The starting design is a nanobody (VHH) that lies against the DUF7659 family protein from Thiothrix, covering a helical surface, a short strand and a loop. The structures and binding effects described here may be plausible, but they are all computed and none has been measured.

Target sequence, possibly one domain of the protein: MKSRTEYHESGITAILDKYGAFFAFSQGQYNRNAKTGVEYTSFGSGLLVPKPHAEAVAAELVENSTNAVKQDINENGITAIIKRELSNHEYGYTRDIADTLSVLEPYGVTAQQVQAIADSMDWSDY

Starting nanobody: QVQLQESGGGLVQAGGSLRLSCAASGSDSSLGVPGWYRQAPGKQREFVAISIFGLLIYAGSVKGRFTISRDNAKNTVYLQMNSLEPEDTAVYYCNVNKAGTPYWGQGTQVTVSA

Folding the sequences together gives this model.
Amino acid sequence: MKSRTEYHESGITAILDKYGAFFAFSQGQYNRNAKTGVEYTSFGSGLLVPKPHAEAVAAELVENSTNAVKQDINENGITAIIKRELSNHEYGYTRDIADTLSVLEPYGVTAQQVQAIADSMDWSDY
Amino acid sequence: QVQLQESGGGLVQAGGSLRLSCAASGSDSSLGVPGWYRQAPGKQREFVAISIFGLLIYAGSVKGRFTISRDNAKNTVYLQMNSLEPEDTAVYYCNVNKAGTPYWGQGTQVTVSA
Repeated sequence: MKSRTEYHESGITAILDKYGAFFAFSQGQYNRNAKTGVEYTSFGSGLLVPKPHAEAVAAELVENSTNAVKQDINENGITAIIKRELSNHEYGYTRDIADTLSVLEPYGVTAQQVQAIADSMDWSDY
Repeated sequence: QVQLQESGGGLVQAGGSLRLSCAASGSDSSLGVPGWYRQAPGKQREFVAISIFGLLIYAGSVKGRFTISRDNAKNTVYLQMNSLEPEDTAVYYCNVNKAGTPYWGQGTQVTVSA
């Protein structure tokens, strides 16, 4: 079963490369990636986007998410996806669905669905 | 299926504020990936704000003046619009992308007078 990141990451990377956008979490990373004469705006979480392309990048990120989510659901089904994210976000240890809910916002799941599936799984090794 | 209903539009003087609401209802009323768009008379619909992957992304013309937020308990997304200008006059549309499908509201009119 492919990870959630595998459905999303290549499209995100292609969009950022296409528009000259990049992640920077330090001045050094910014200086290595920023092009002379280009003004950048922050999309948050370290994502910097050339100002003239901000609208295009935003639109393509939404489209990429929409397509990746559709592909993931079509290939795996929502129940298997919820189980994957519960395991990947250590529900067996934390007994907390918050991280799973956060990453699954684009998938249209509810807290009730996620908790019901968590309750159905065997967590006895934790 | 989700139905979206915008509210909070109206007439306001330049420099004023409005708060738009978009309430989701239906058999699956979760918000997914919400956003706001607008369409002025004679123009194409344009991006205003999106909440995606924990990011809050704004069109350059509204950044610093508008704030998108969400209340998952009420299945409602908001657009707080401050320092309104006549150029902000448009029909504002709520959008939700979830489970691979976009959904749109019917829109709410915002009119900013000089």

Numbering runs straight along each chain, with no antibody scheme. In CDR2, the binder's I50, I52 and F53 lie along the target helix at A58, V62 and S65, while its L55 and I57 cover target F43 to S45. CDR1 and CDR3 meet the target loop at P106 and G108, and binder N97 hydrogen-bonds to target T66. From the framework, F47 rests on target E55 and A58, K63 hydrogen-bonds to target T41 and S42, and R70 pairs with target E105. This design is the first baseline, meaning the best so far, on which each mutant is built and judged.

S30G, F53H and G100L together appear, in the prediction, to impair binding severely. No reliable pose emerges, so there are no new contacts to inspect. The mutant removes a hydroxyl beside target G108, makes the ring at target S65 more polar, and adds bulk where CDR3 skims target T66, V69 and K70. The effects can't be separated.

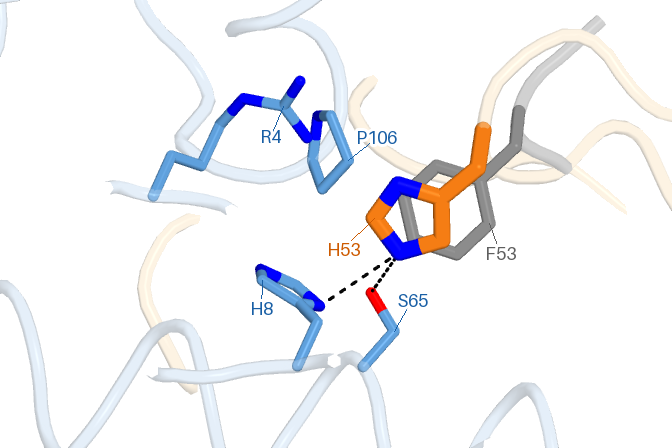
F53H near target H8, S65 and P106, with the old side chain gray, the new one orange and target residues blue. Here and below, any dashes link polar atoms that lie close in one sampled model; the discussion ignores those that don't recur across predictions.

If F53M and G100Y are engineered in, the target is expected to find the binder a far looser partner, again without a dependable pose. Methionine gives up the ring against target S65, and tyrosine needs room that glycine doesn't. Either could be responsible.

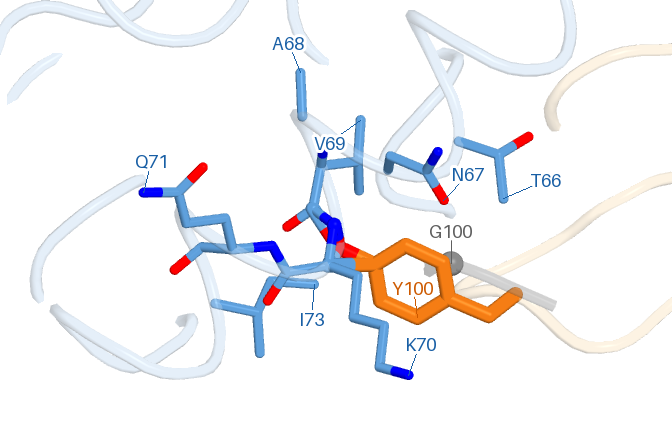
G100Y beside target T66, V69, K70 and I73.

When L56W, I57T and G100S are modeled, the complex is strongly destabilized and its arrangement becomes uncertain. In the baseline, I57 lies against target F43 and L56 just grazes it. Threonine offers that ring less hydrophobic surface, although the bulky tryptophan or the loss of glycine may matter as much.

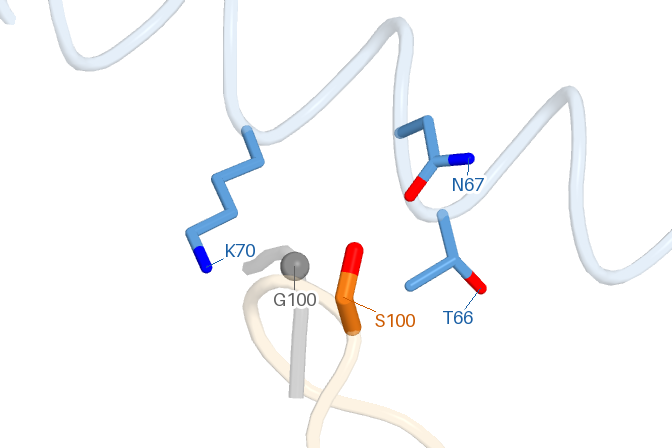
G100S near target T66, N67 and K70, with the mutant laid onto the baseline pose.

I52F, N97G and A99D appear to weaken predicted binding drastically, leaving no trustworthy pose. All three positions have jobs in the baseline: I52 touches target V62, N97 bonds to target T66, and A99 pairs its backbone with target P106. Glycine can't make the side-chain bond, and the added ring and charge may fit poorly.

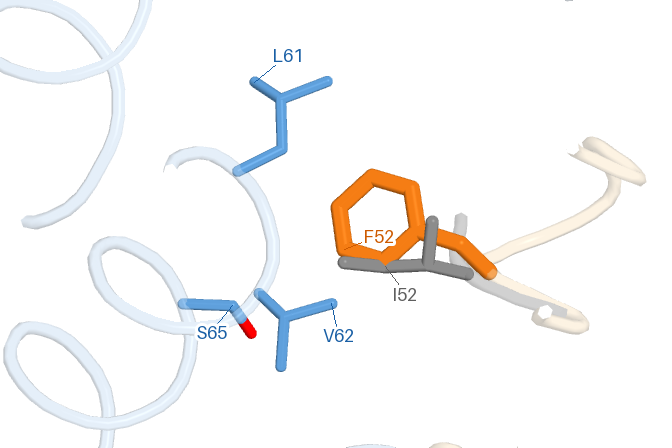
I52F near target L61, V62 and S65, with the mutant laid onto the baseline pose.

With D28T, L56T and I57L engineered in, the target should, by the prediction, find a much looser partner. The model can't place it with confidence. D28 and L56 only brush target G108 and F43 respectively, and leucine is a mild replacement for the isoleucine on target F43, so the old contacts don't explain so large a drop.

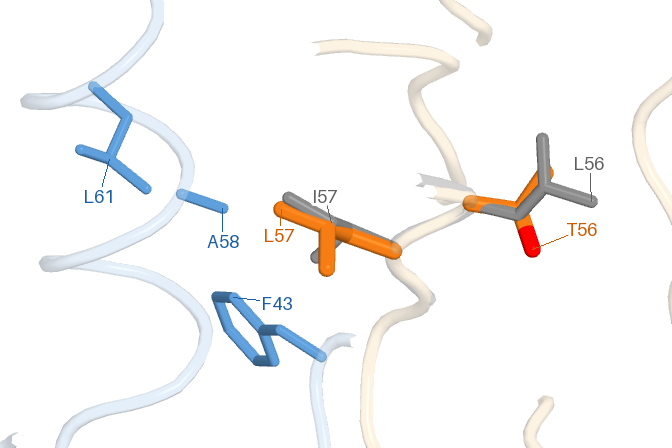
I57L and L56T near target F43, A58 and L61, with the mutant laid onto the baseline pose.

When S30G and K98I are modeled, the complex is stabilized. G30 still hydrogen-bonds to the backbone of target G108, now through its own backbone. I98 only skims target P106 and G108, where lysine sat more firmly on G108, and binder K63 loses its bond to target T41. The gain isn't obvious from these contacts, though glycine may let CDR1 settle closer. This mutant becomes the baseline.

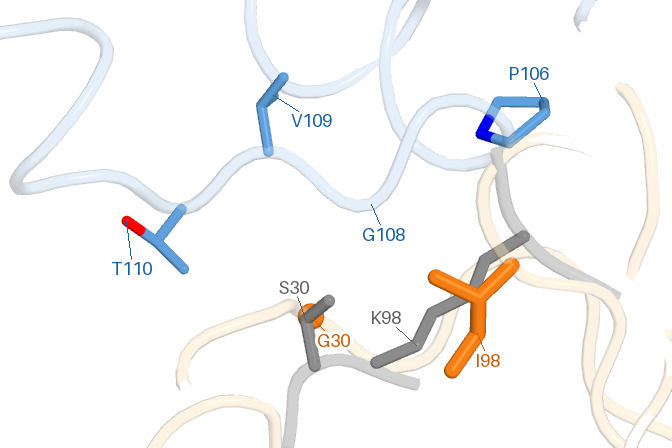
S30G and K98I beside target P106, G108, V109 and T110.

G30I with G100A appears to impair binding in the model. I30 trades the backbone bond with target G108 for contact with target L101 and E105, and A100 presses against target T66 and K70. Meanwhile binder F47 loses its backbone bond to target E55, and binder F53 leaves target I12 and L61. The added bulk may be nudging the binder off its other supports.

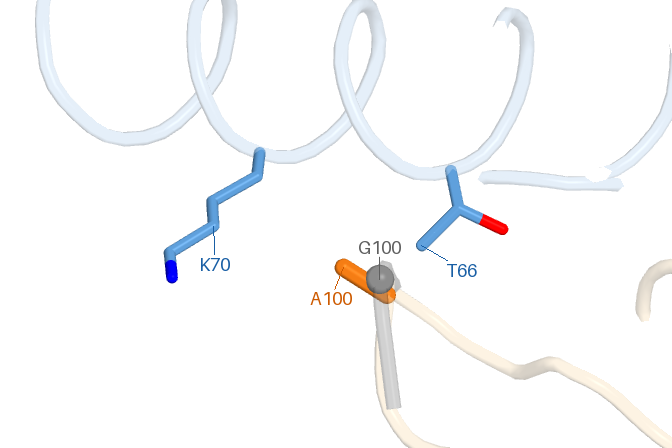
G100A next to target T66 and K70.

Engineer in V33Y, L55M and T101E, and the target is predicted to find a tighter partner. Y33 keeps valine's contact with target P106 and also reaches target S65, spanning loop and helix. E101 forms a salt bridge with target K70, where threonine had no lasting contact. M55 stays on target S45, though no longer on G44, and binder G30 loses its backbone bond. The ring and the charge pair both plausibly help, and all three substitutions enter the baseline.

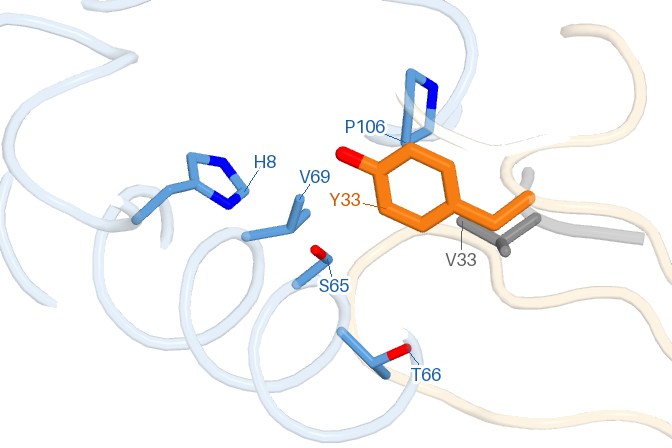
V33Y among target H8, S65, T66, V69 and P106.

When S29N and G100W are modeled, the complex is badly destabilized, with no convincing pose. S29 had been resting on target G108 and V109. Tryptophan, the largest side chain, goes where glycine already grazes target T66, V69, K70 and P106, so crowding is a reasonable guess.

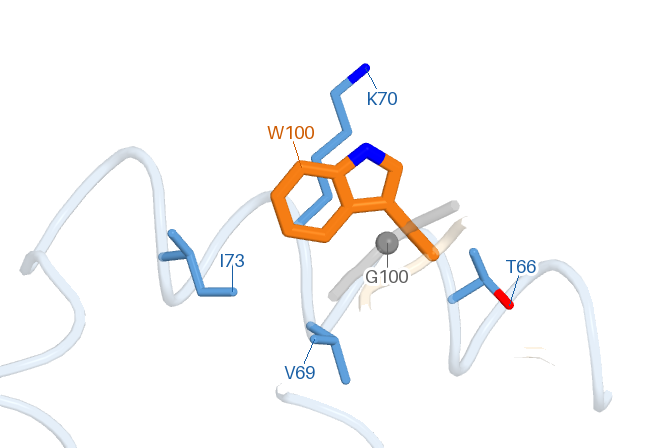
G100W beside target T66, V69, K70 and I73.

N97L with A99G appears to reduce predicted binding. Leucine touches target V62 but can't replace asparagine's hydrogen bond to target T66. G99 keeps the backbone bond to target P106, and binder M55 gains contact with target F43 and L47. The lost polar bond is the visible cost, though glycine may also make CDR3 floppier.

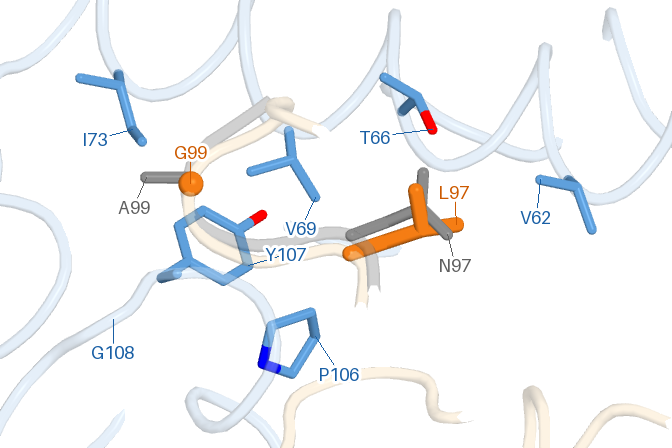
A99G and N97L near target V62, T66, P106 and G108.

If G30E, F53K and A99E go in, the target is expected to find a far looser partner, and no pose is credible. Lysine replaces a ring nestled against target H8, I12 and S65, and the glutamates land near the target loop, one beside E105. Burying charge and bringing like charges together could both be costly.

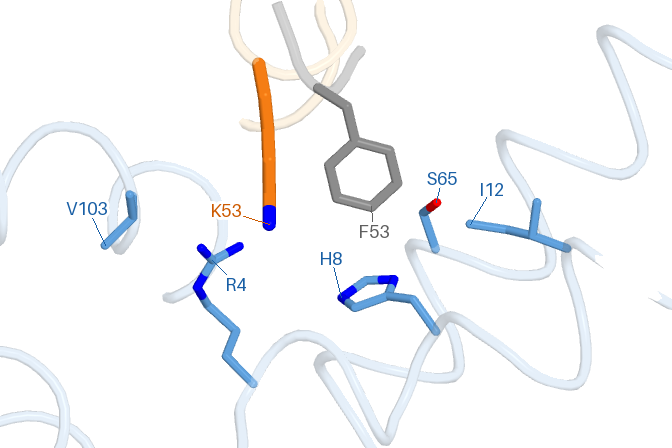
F53K near target H8, I12 and S65, with the mutant laid onto the baseline pose.

When I57A and I98Q are modeled, the complex is destabilized. A57 still touches target F43, with much less side chain, and Q98 sits more firmly on target G108 than isoleucine did. Binder I52 and M55 pick up hydrophobic contacts, but F47 loses its backbone bond to target E55. Thinner coverage of target F43 may contribute.

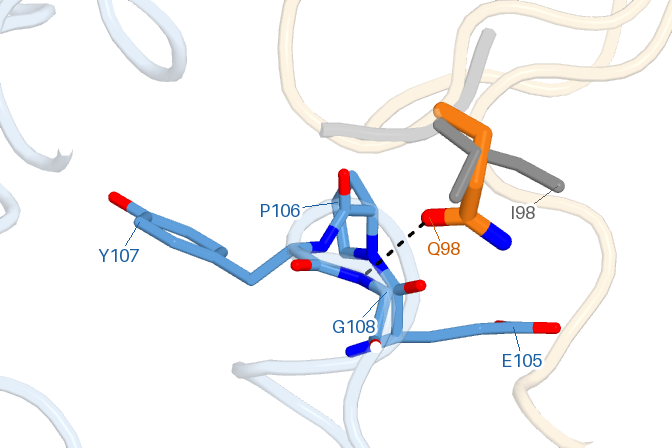
I98Q beside target E105, P106, Y107 and G108.

I52M, N97Y and G100P appear to damage predicted binding heavily. The binder shifts: M52 moves from target V62 to L47, Y97 leaves target T66 for F43, and P100 has no consistent contact. The new hydrophobic contacts belong to a different pose, which suggests the original one can't accommodate this combination.

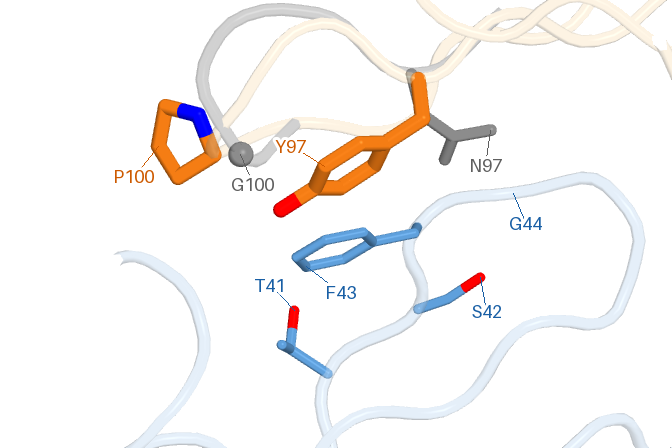
N97Y and G100P near target T41 to G44, with the baseline binder laid onto the new pose.

With I50F, F53W and I98N engineered in, the target is predicted to find a looser partner. Locally things look good: F50 adds target A58 to V62, W53 swaps target H8 for L61 and bonds to S65, and N98 bonds to the backbone of target G108. However, binder N97 loses its hydrogen bond to target T66, and binder S29 leaves G108. The larger rings may disturb the fit farther along.

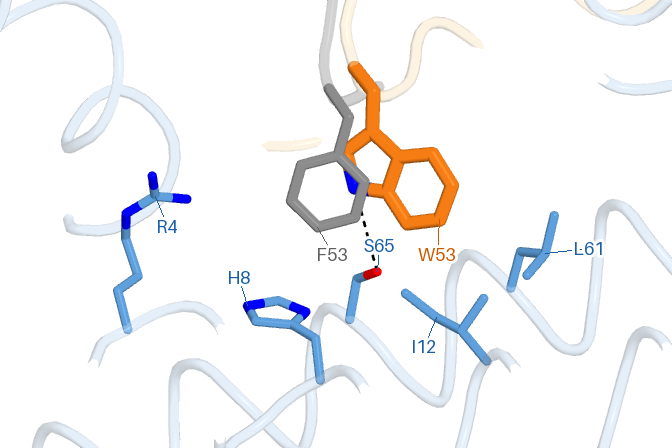
F53W among target H8, I12, L61 and S65.

When Y33M, N97Q and G100S are modeled, the complex is sharply destabilized. M33 keeps target S65 and P106, Q97 still bonds to target T66, and S100 adds bonds to the backbone of target T66 and K70. Yet binder E101 loses its salt bridge to K70, and F47 its bond to target E55. Extra hydrogen bonds seem to be of little use if the surrounding fit suffers.

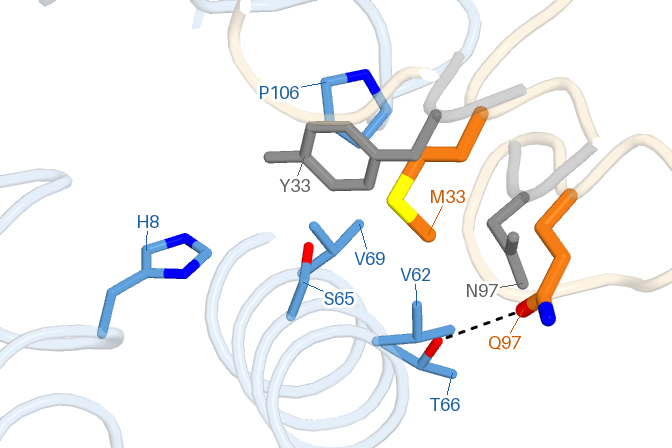
Y33M and N97Q near target V62, S65, T66 and P106.

D28T, S29R and G30N appear to have essentially no effect on predicted binding. T28 remains peripheral, and R29 gives up serine's contact with target G108 and V109. N30 takes over, touching G108 and bonding to the V109 backbone. That looks like an even trade, and the baseline stays.

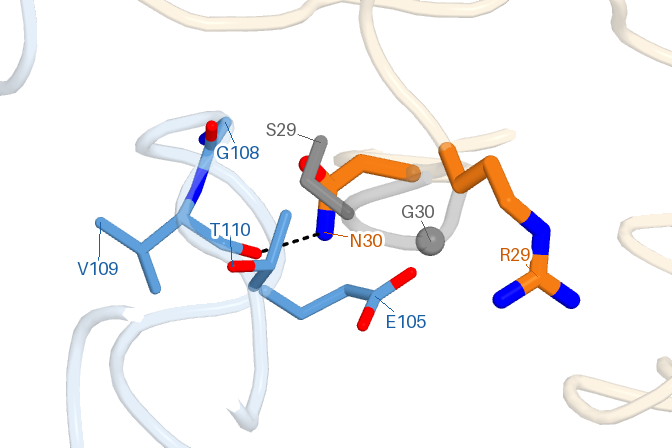
G30N and S29R beside target E105, G108, V109 and T110.

If M55L, N97H and E101T are engineered in, the target is expected to find a roughly unchanged partner. L55 only grazes target S45 and T101 drops the salt bridge to target K70. H97 keeps the bond to target T66 and adds V62, while binder Y58 gains a backbone bond with target F43. Gains may offset losses, so the salt bridge looks dispensable here. The baseline is kept.

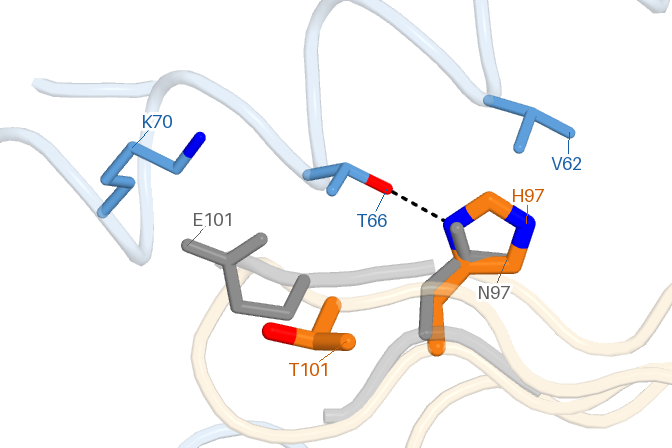
N97H and E101T near target V62, T66 and K70.

When S29F, F53Y and P102R are modeled, the complex is stabilized. Y53 keeps the ring contacts with target H8, I12 and S65 and adds hydrogen bonds to target H8 and N64, which suits a partly polar pocket. F29 covers target G108 and V109 with a broader side chain, and R102, unlike proline, lightly touches target V62 and T66. Tyrosine is an attractive explanation but isn't tested alone. All three join the baseline.

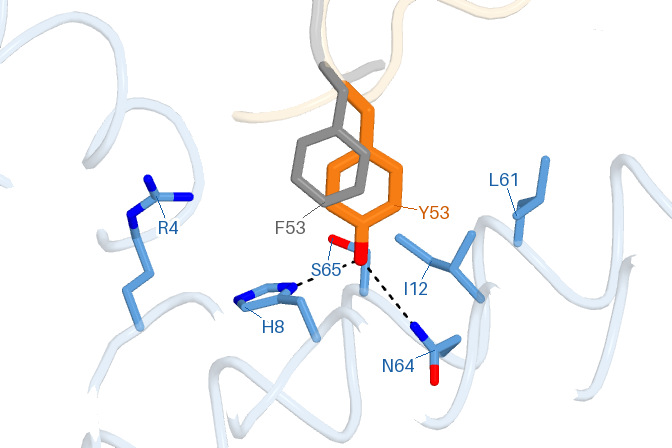
F53Y among target H8, I12, L61, N64 and S65.

F29Y with Y53G appears to impair binding in the prediction. Y29 keeps target G108 and V109 and adds T110, but G53 loses all of tyrosine's contacts, including its hydrogen bonds to target H8 and N64. Emptying that pocket is the likelier cause, and the baseline stands.

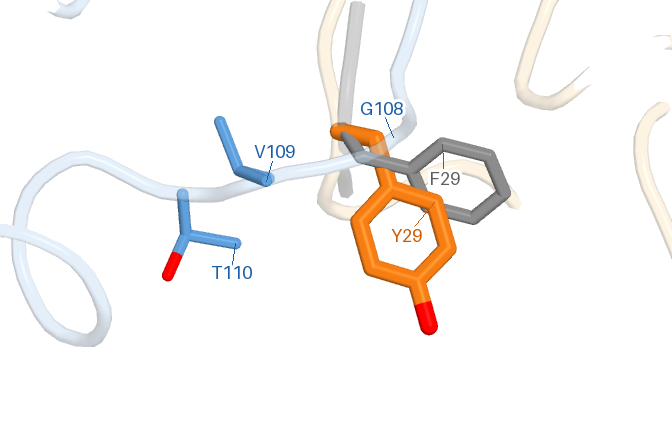
F29Y beside target G108, V109 and T110.

The best design overall carries S29F, S30G, V33Y, F53Y, L55M, K98I, T101E and P102R. It is predicted to bind far better than the start, with a confidently modeled interface.

Final nanobody: QVQLQESGGGLVQAGGSLRLSCAASGSDFGLGYPGWYRQAPGKQREFVAISIYGMLIYAGSVKGRFTISRDNAKNTVYLQMNSLEPEDTAVYYCNVNIAGERYWGQGTQVTVSA

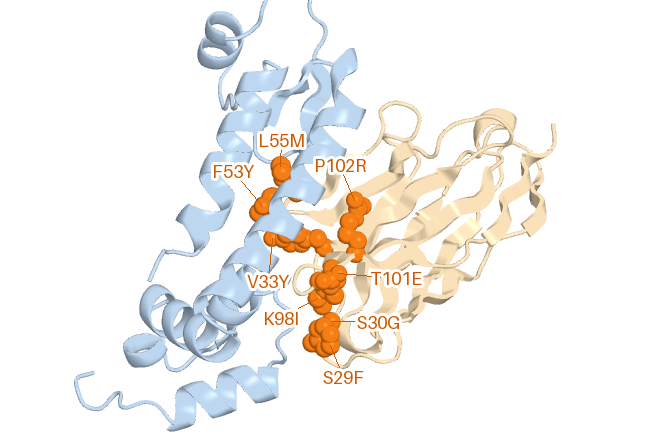
The whole final complex, with the target pale blue, the binder pale orange and side chains that differ from the start as orange spheres.

For this target, the predictions favor a hydrophobic CDR2 with polar anchors around it, bearing in mind that no substitution is tested alone. Binder position 53 does best with tyrosine, filling the pocket at target H8, I12, N64 and S65. Isoleucines at 50 and 52 cover target L61 and V62, while M55 and I57 cover target F43 and its neighbors. Aromatic rings at 29 and 33 suit the target loop from P106 to V109, where A99 adds a backbone bond. Position 97 favors a compact hydrogen-bonding side chain for target T66, asparagine or possibly histidine. Glutamate at 101 usefully meets target K70, and framework F47, K63 and R70 keep their contacts with target E55, S42 and E105.

The predictions argue against replacing the binder's G100, since every mutant that does so fares worse. They also disfavor changing I52 or I57, putting acids at 99, and placing a charged or very small residue at 53. Above all, they disfavor new local contacts that come at the price of the existing fit across the target's helix, strand and loop.